# Antibody Fv design against a Bacillaceae DUF2624 protein

The target was a DUF2624 domain-containing protein from Bacillaceae, possibly a single domain of it.

Target sequence: MLKQLIRSRLYSSSPEEVVQYGRKYGVQISRGQAERLLAFIKKESIDPFSERDRSLTFKYVEKTIGQKEAQQADQLLKQLAKQYNLDHLL

Starting heavy (HC) and light (LC) chains, each numbered sequentially: VH: EVQLLESGGGLVQPGGSLRLSCAVSGITSSDYSTNWVRQAPGKGLEWIGIILDDGSTNYATWAKGRFTISRDNSKNTVYLQMNSLRAEDTAVYYCARLEFDDTNPRAYILWGQGTLVTVSS VL: DIQMTQSPSSVSASVGDRVTITCQSSPSSWLYLVSWYQQKPGKAPKLLIYEASNLFSGVPSRFSGSGSGTDFTLTISSLQPEDFATYYCGGLDIKSMGLTFGGGTKVEIK

The two are predicted to dock like this:
Amino acid sequence: MLKQLIRSRLYSSSPEEVVQYGRKYGVQISRGQAERLLAFIKKESIDPFSERDRSLTFKYVEKTIGQKEAQQADQLLKQLAKQYNLDHLL
Amino acid sequence: EVQLLESGGGLVQPGGSLRLSCAVSGITSSDYSTNWVRQAPGKGLEWIGIILDDGSTNYATWAKGRFTISRDNSKNTVYLQMNSLRAEDTAVYYCARLEFDDTNPRAYILWGQGTLVTVSS
Amino acid sequence: DIQMTQSPSSVSASVGDRVTITCQSSPSSWLYLVSWYQQKPGKAPKLLIYEASNLFSGVPSRFSGSGSGTDFTLTISSLQPEDFATYYCGGLDIKSMGLTFGGGTKVEIK
């Protein structure tokens, strides 16, 4: 239930939201990069609770944005999961 | 096609109790969550509570203690037990089911037709 | 809890007009799913738009939803006689699983 709702919310995210949350948590991403990332997520049917899909997304971000940004995004995922008491689902 | 049908409404005196049913048809599983929502005459929609796929429940603060949601998985039926009813509980009561599509992650709510509860002397 | 402030409370418009209805959530939350519902007198609410902008199956394409964060909009691009109804926004708080509804907008056709 909760995993499915979080996926649904991820897939309904706007590029503007990705940029805004990136800035809030110190991850610099352009609107164009956010658009492409969201398109990648939808095309590959990314499940954020799948280790394989997180690794695939990490590699995508590393290749298309940068290694620093990929590491920051990975740390952000872990921080948000802990903040919302969802880290046991990772 | 998934369909929701509420039943058990009617006239009840203040202080009385009533159990509403929400029968779900067109699915093979009871793993979906179900909400209860009410609408007093001429008023807006008011959430009562939810029973989740794992059987856990959550309620609006005003409903806690008087209203209880339960499920019978063998009958694909969700219940709303209402106790200590008051005139302000007069409303149409709807069940509303949260649906998912895992292959295309989308979440949405489908509504039943409603059942009228009238609390009057 | 998240509150939904919907406006206007009513609108009177002619067939063919563009109608815009807004909802504002407070506080904002990333874990919040916004939907739009149509309700005709004596009938149950019907889903129009889910996840802010996705058109539900069978809903005419003149209905559209937009918005993110705190500001959400339902638009009817060309009002039809059958669109006379009350419209509600609603939000699901993913963490609490609680639903909150806007106060409704009555659309009256002149």

All structures and binding changes here were computed by a model assessing predicted interfaces, and none was measured.

## Step 1

Scoring HC Asp102 to Tyr, LC Tyr32 to Phe and LC Leu92 to Lys suggested much poorer binding than the starting design, with no reliable pose. HC Asp102 had lacked steady contacts, and LC Tyr32 had only grazed target Arg9. LC Leu92, in CDR-L3, had packed against target Leu5, so lysine may have brought a charge into a hydrophobic contact. The edits were dropped.

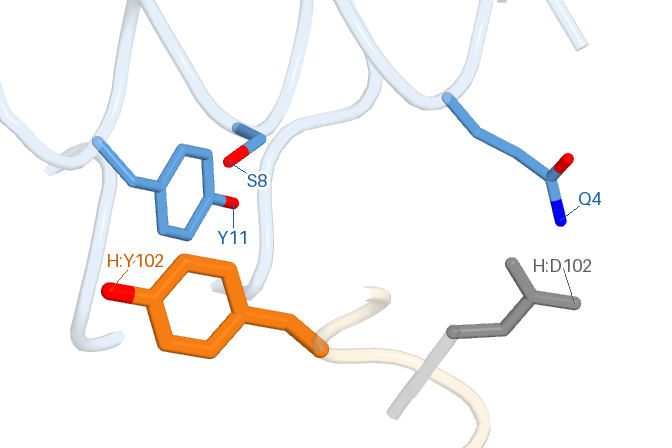
HC Asp102 to Tyr, overlaid on the earlier pose near target Gln4, Ser8 and Tyr11, with the old side chain gray, the new one orange and target residues blue. Only one of the repeated predictions is pictured each time, with dashes for its possible hydrogen bonds; some don't hold up in repeat predictions, and the text doesn't count them.

## Step 2

Under HC Ser33 to Tyr, LC Tyr32 to Lys and LC Ile94 to Val, predicted binding was worse, and the model could not place the variant confidently. HC Ser33, in CDR-H1, had touched target Met1, where tyrosine may have been too bulky. Valine shortened a side chain that had rested on target Leu5 and Arg9, while lysine risked repelling that arginine. The starting design stayed.

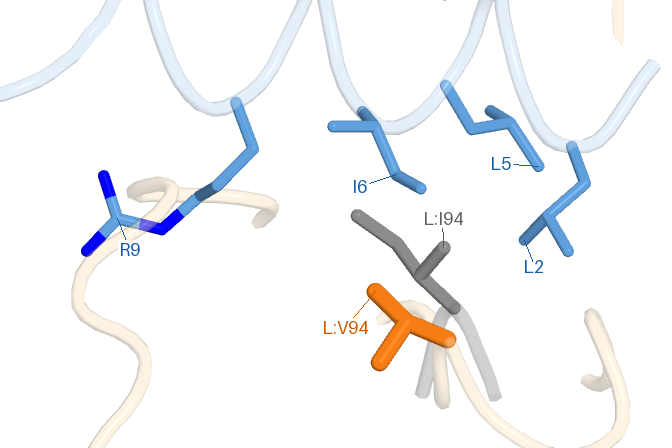
LC Ile94 to Val, overlaid on the earlier pose beside target Leu2, Leu5, Ile6 and Arg9.

## Step 3

For HC Phe100 to Met, LC Ser29 to Val and LC Lys95 to His, the model expected binding to fall sharply and found no dependable pose. HC Phe100, in CDR-H3, had covered target Met1, Gln4 and Leu5, and flexible methionine may have fitted there less well. LC Ser29 and Lys95 had merely brushed target Tyr21 and Tyr84, respectively. Nothing was kept.

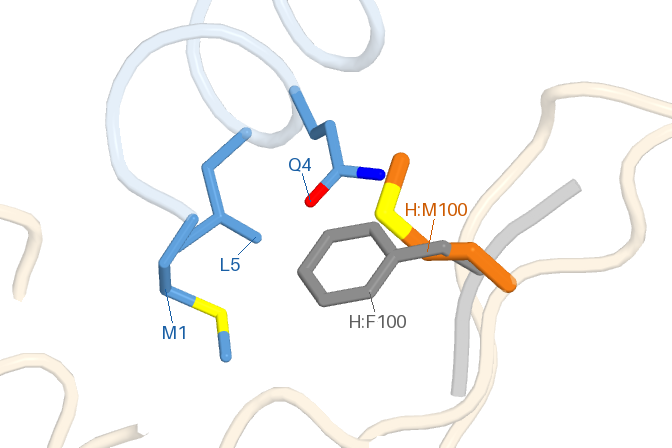
HC Phe100 to Met, overlaid on the earlier pose beside target Met1, Gln4 and Leu5.

## Step 4

Scoring HC Leu98 to Ile, HC Ala107 to Ser and LC Leu33 to Gln pointed to far weaker binding, and the pose became uncertain. HC Leu98 had packed against target Met1 and Leu5, HC Ala107 had made a backbone hydrogen bond to target Ser8, and LC Leu33 had leaned on target Arg9. Altered branching or added polarity could have disturbed these contacts. The set was discarded.

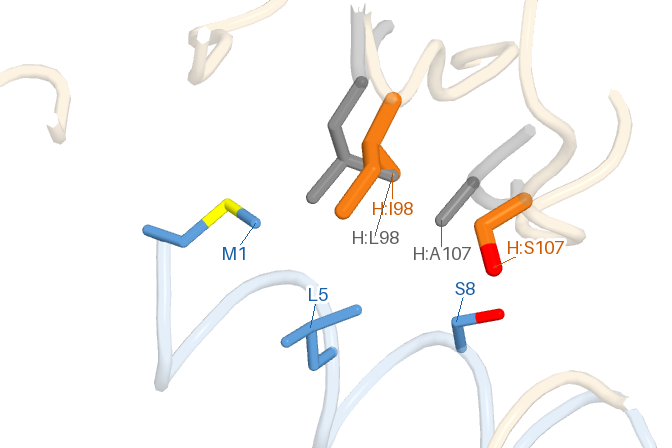
HC Ala107 to Ser and HC Leu98 to Ile, with target Met1, Leu5 and Ser8.

## Step 5

With HC Thr103 to His, HC Arg106 to Glu and LC Ile94 to Leu, modelled binding was much worse, and no trustworthy pose emerged. HC Thr103 had no stable contact, and HC Arg106 had only skimmed target Ser8 and Tyr11. Reversing that charge may have altered CDR-H3, or leucine may have fitted target Leu5 and Arg9 less well than isoleucine. None was retained.

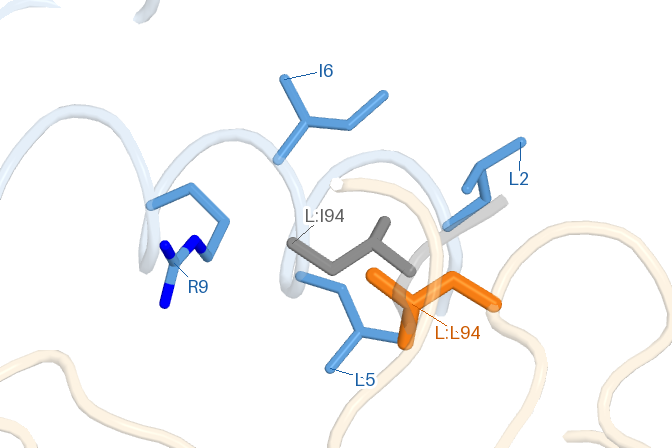
LC Ile94 to Leu, with target Leu2, Leu5, Ile6 and Arg9.

## Step 6

For HC Ser33 to Gly, HC Phe100 to Arg and LC Lys95 to Gly, the model expected a steep drop in binding and gave no clear placement. Arginine put a charge where a ring had lain against target Met1, Gln4 and Leu5, a largely nonpolar patch. The glycines removed side chains near target Met1 and Tyr84 and may have loosened their loops. The starting design remained the best design so far.

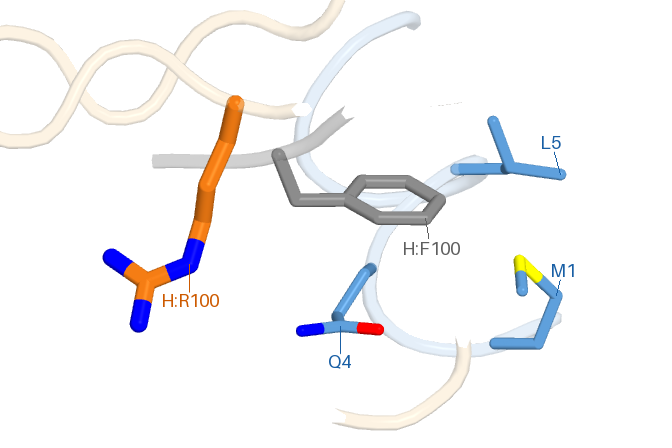
HC Phe100 to Arg, overlaid on the earlier pose beside target Met1, Gln4 and Leu5.

## Step 7

Scoring HC Pro105 to Arg, LC Leu31 to Met and LC Ile94 to Leu suggested much poorer binding, without a convincing pose. HC Pro105 had sat against target Arg7 and Tyr11, so arginine may have both relaxed the loop and met a like charge. The LC edits reshaped side chains that had touched target Tyr84 (Leu31) and target Leu5 and Arg9 (Ile94). All were dropped.

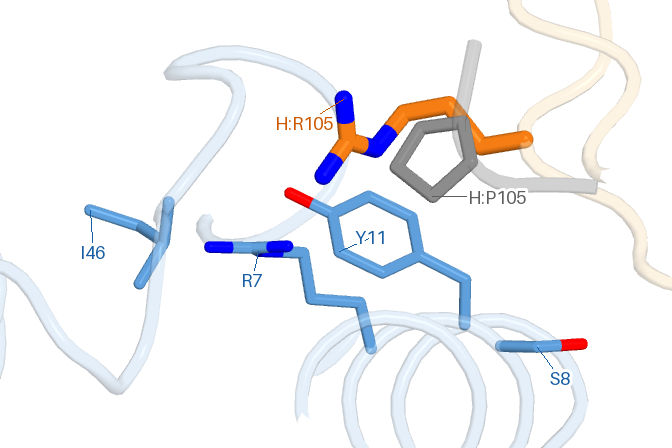
HC Pro105 to Arg, with target Arg7, Ser8, Tyr11 and Ile46.

## Step 8

Under HC Phe100 to Ile, LC Lys95 to Ser and LC Ser96 to Arg, predicted binding was better. HC Ile100 kept the contacts with target Met1, Gln4 and Leu5. LC Ser95 still only grazed target Tyr84, and LC position 96 still made no lasting contact.

The visible gain came at the unedited HC Asp102, which now packed against target Gln4 and formed a backbone hydrogen bond and a salt bridge with target Arg7. The smaller isoleucine may have let CDR-H3 settle closer, although no edit was tested alone. This became the best design so far, and all three edits were carried forward.

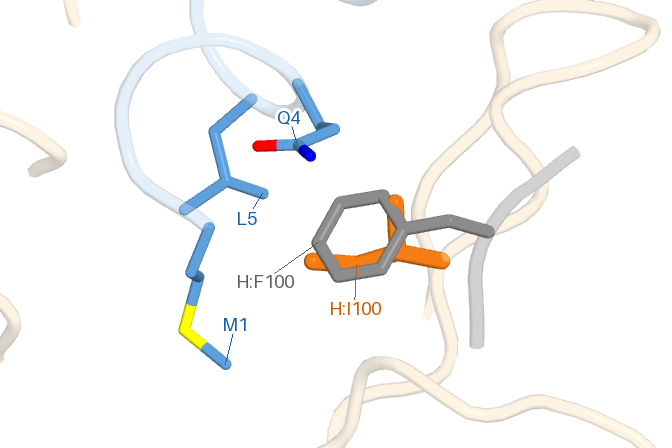
HC Phe100 to Ile, with target Met1, Gln4 and Leu5.

## Step 9

For HC Thr103 to Ser, HC Ala107 to Phe and LC Trp30 to Pro, the model expected binding to fall relative to step 8. HC position 103 stayed out of contact. HC Phe107 traded a backbone hydrogen bond to target Ser8 for packing against Gln4, Leu5 and Ser8. LC Pro30, in CDR-L1, gave up tryptophan's contacts with target Ile6, Leu10 and Ser13, kept the backbone bond to Arg9, and lay against Tyr21 and Tyr84.

New hydrogen bonds appeared from HC Pro105, LC Ser28 and LC Ser29 to target Ser8, Lys24 and Tyr21, respectively. However, HC Ile100 left target Met1, and HC Asp102 lost its Gln4 contact and its backbone bond to Arg7. The phenylalanine may have displaced CDR-H3. The variant was not kept.

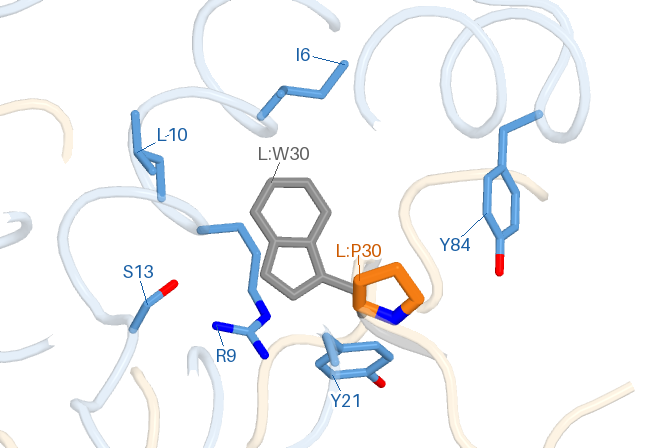
LC Trp30 to Pro, with target Ile6, Arg9, Leu10, Ser13, Tyr21 and Tyr84.

## Step 10

Scoring HC Asp31 to Asn, LC Trp30 to Pro and LC Leu33 to Gln indicated far poorer binding, with no reliable pose. HC Asp31 had made no steady contact, whereas both LC residues had packed against target Arg9. Changing them together may have left that arginine poorly supported. The step 8 design stayed.

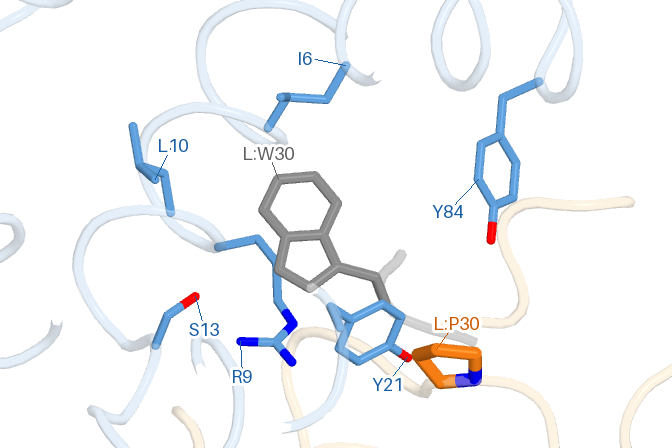
LC Trp30 to Pro, overlaid on the earlier pose near target Arg9, Tyr21 and Tyr84.

## Step 11

Under HC Ala107 to Phe, LC Leu31 to Ser and LC Tyr32 to His, predicted binding was much worse, and the placement was unresolved. Phenylalanine again added bulk beside target Ser8. Serine removed the hydrophobic side chain that had met target Tyr84, and histidine replaced a ring at the edge of target Arg9. Their separate effects were unclear, and all were discarded.

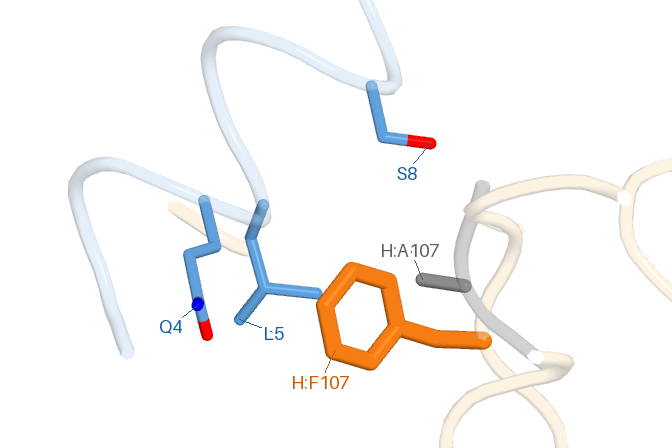
HC Ala107 to Phe, with target Gln4, Leu5 and Ser8.

## Step 12

For HC Arg106 to Asn, LC Ser29 to Pro and LC Tyr32 to Arg, the model expected a large loss of binding and could not settle on a pose. The old residues had only brushed the target: HC Arg106 at Ser8, LC Ser29 at Tyr21 and Tyr84, and LC Tyr32 at Arg9. Such light contacts did not explain the loss, though a distorted CDR-L1 or repulsion from target Arg9 might. Nothing was carried forward.

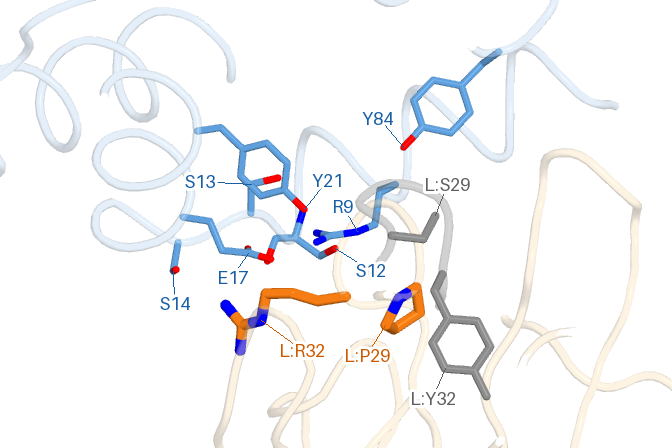
LC Ser29 to Pro and LC Tyr32 to Arg, overlaid on the earlier pose near target Arg9, Glu17, Tyr21 and Tyr84.

## Step 13

Scoring HC Ile100 to Arg, LC Tyr32 to Phe and LC Ser95 to Arg suggested much weaker binding. HC Arg100 touched only target Gln4, losing Met1 and Leu5. HC Asp53 also left target Met1, and HC Asp102 lost its Gln4 packing and its backbone bond to Arg7. The edited LC positions remained marginal contacts. Together with step 6, this suggested that the hydrophobic patch suited arginine poorly. The edits were dropped.

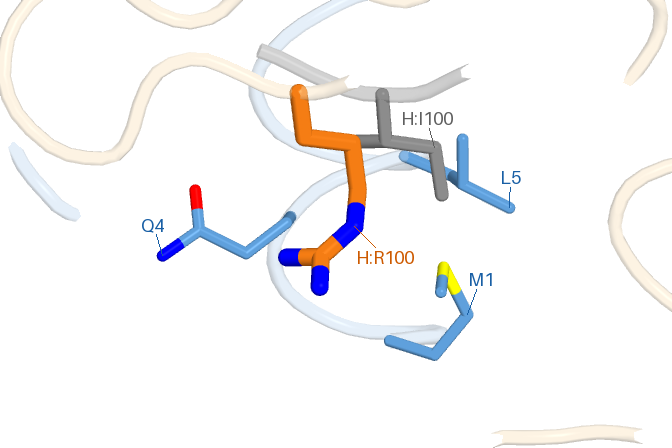
HC Ile100 to Arg, with target Met1, Gln4 and Leu5.

## Step 14

With HC Ala107 to Tyr, LC Ser29 to Arg and LC Tyr32 to Asn, modelled binding was far worse, and no credible pose was found. Tyrosine may have crowded the spot where HC Ala107 had bonded to target Ser8. The LC edits changed glancing contacts with target Tyr21, Tyr84 and Arg9, and could also have reshaped CDR-L1. The best design so far was unchanged.

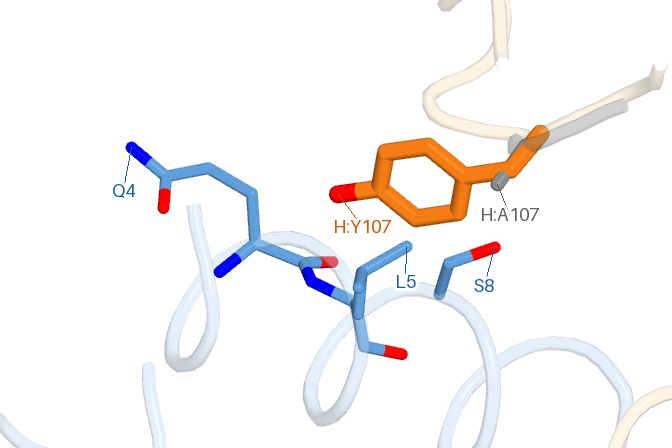
HC Ala107 to Tyr, overlaid on the earlier pose beside target Gln4, Leu5 and Ser8.

## Step 15

For HC Asp31 to Glu, HC Leu52 to Lys and LC Ser29 to Asn, the model expected binding to decline. The longer HC Glu31 reached target Gln4 and hydrogen-bonded to the Met1 backbone, while HC Lys52 lost leucine's faint Met1 contact. LC Asn29 turned a light touch on target Tyr84 into a hydrogen bond.

HC Asp102 gained a hydrogen bond to target Gln4 but lost both its salt bridge and its backbone bond to Arg7, and LC Trp30 slipped off target Leu10. The new polar contacts apparently did not make up for those losses. The variant was set aside.

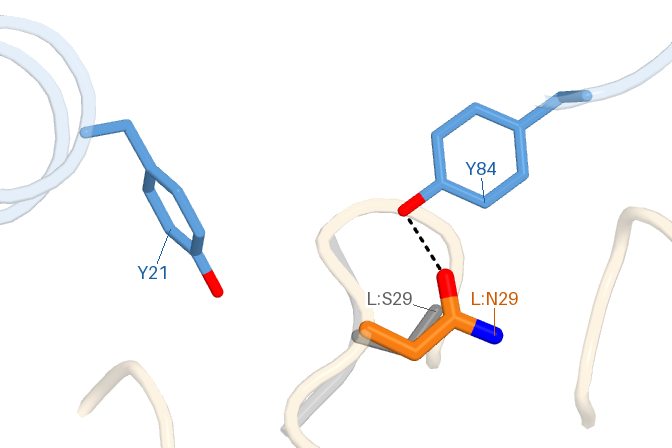
LC Ser29 to Asn, with target Tyr21 and Tyr84.

## Step 16

Scoring HC Ser33 to Ala, HC Asn104 to Lys and LC Trp30 to Pro suggested better binding. HC Ala33 kept the target Met1 contact with a less polar side chain, and HC position 104 remained out of contact. LC Pro30 again exchanged tryptophan's broad contacts for packing against target Tyr21 and Tyr84, keeping the backbone bond to Arg9. LC Tyr32 gained its own backbone bond to that arginine.

Proline may have held CDR-L1 in a suitable shape. It had also appeared in steps 9 and 10, so its value probably depended on the accompanying edits; here HC Ala107 and LC Leu33 were intact. All three edits entered the best design so far.

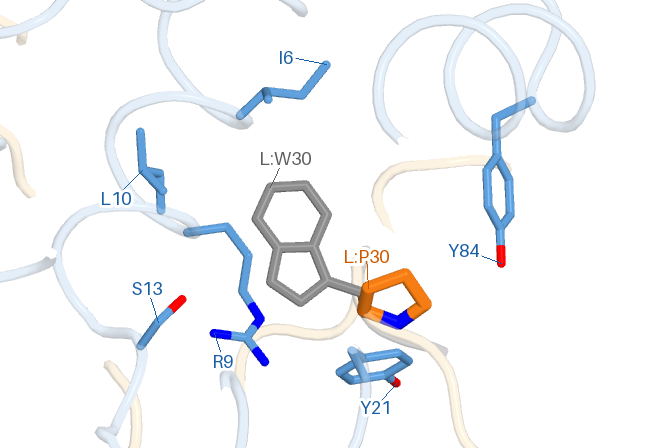
LC Trp30 to Pro, with target Ile6, Arg9, Leu10, Ser13, Tyr21 and Tyr84.

## Step 17

Under HC Leu98 to Arg, HC Arg106 to Leu and LC Leu31 to Val, predicted binding was much worse than in step 16, and the pose was indeterminate. Arginine replaced a hydrophobic partner of target Leu5, probably at a cost. Valine shortened the side chain against target Tyr84, while HC Arg106 had only grazed target Ser8. The edits were discarded.

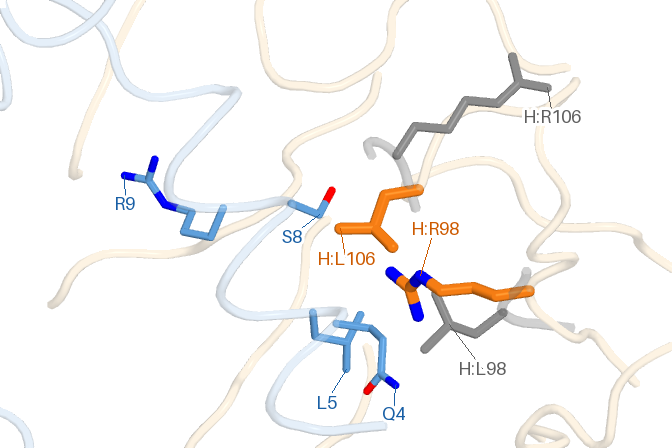
HC Arg106 to Leu and HC Leu98 to Arg, overlaid on the earlier pose near target Gln4, Leu5, Ser8 and Arg9.

## Final design

The step 16 design was the best overall. It combined HC Ser33 to Ala, Phe100 to Ile and Asn104 to Lys with LC Trp30 to Pro, Lys95 to Ser and Ser96 to Arg. Its predicted binding was far better than that of the starting design, with moderate confidence in the interface.

Final sequences: VH: EVQLLESGGGLVQPGGSLRLSCAVSGITSSDYATNWVRQAPGKGLEWIGIILDDGSTNYATWAKGRFTISRDNSKNTVYLQMNSLRAEDTAVYYCARLEIDDTKPRAYILWGQGTLVTVSS VL: DIQMTQSPSSVSASVGDRVTITCQSSPSSPLYLVSWYQQKPGKAPKLLIYEASNLFSGVPSRFSGSGSGTDFTLTISSLQPEDFATYYCGGLDISRMGLTFGGGTKVEIK

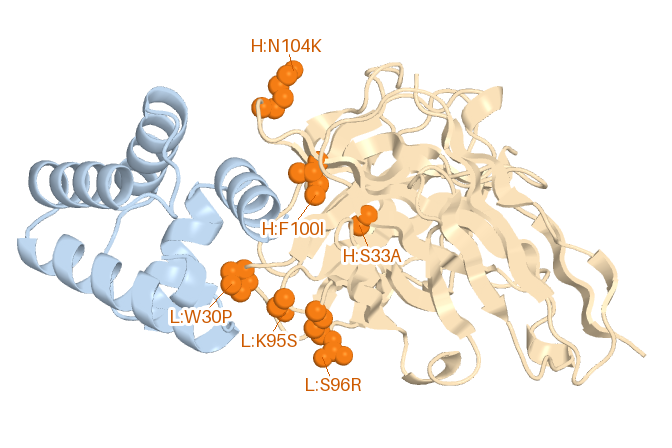
The whole final complex, with the target pale blue, the binder pale orange and side chains that differ from the start as orange spheres.

## What the target wants from a binder

The predictions favored hydrophobic cover for the target's N-terminus and the helix following it. HC Leu98 and Ile100, with LC Leu92, Ile94 and Met97, surrounded target Leu5, while HC Ile100 and the small HC Ala33 helped cover Met1.

Further along that helix, they favored an acidic HC Asp102 paired with target Arg7, HC Pro105 against Arg7 and Tyr11, and a small HC Ala107 and polar LC Glu51 bonding to Ser8. Target Arg9 was held by backbone bonds from LC Pro30 and Tyr32 and by nonpolar packing from LC Leu33 and Ile94. LC Pro30 and Leu31 lay against target Tyr84.

The predictions disfavored variants with positive charges beside target Leu5, aromatic bulk at HC position 107, replacements of LC Tyr32 or Ile94, or new contacts gained at the expense of those with target Arg7. Because edits always came in groups, these preferences remain inferences.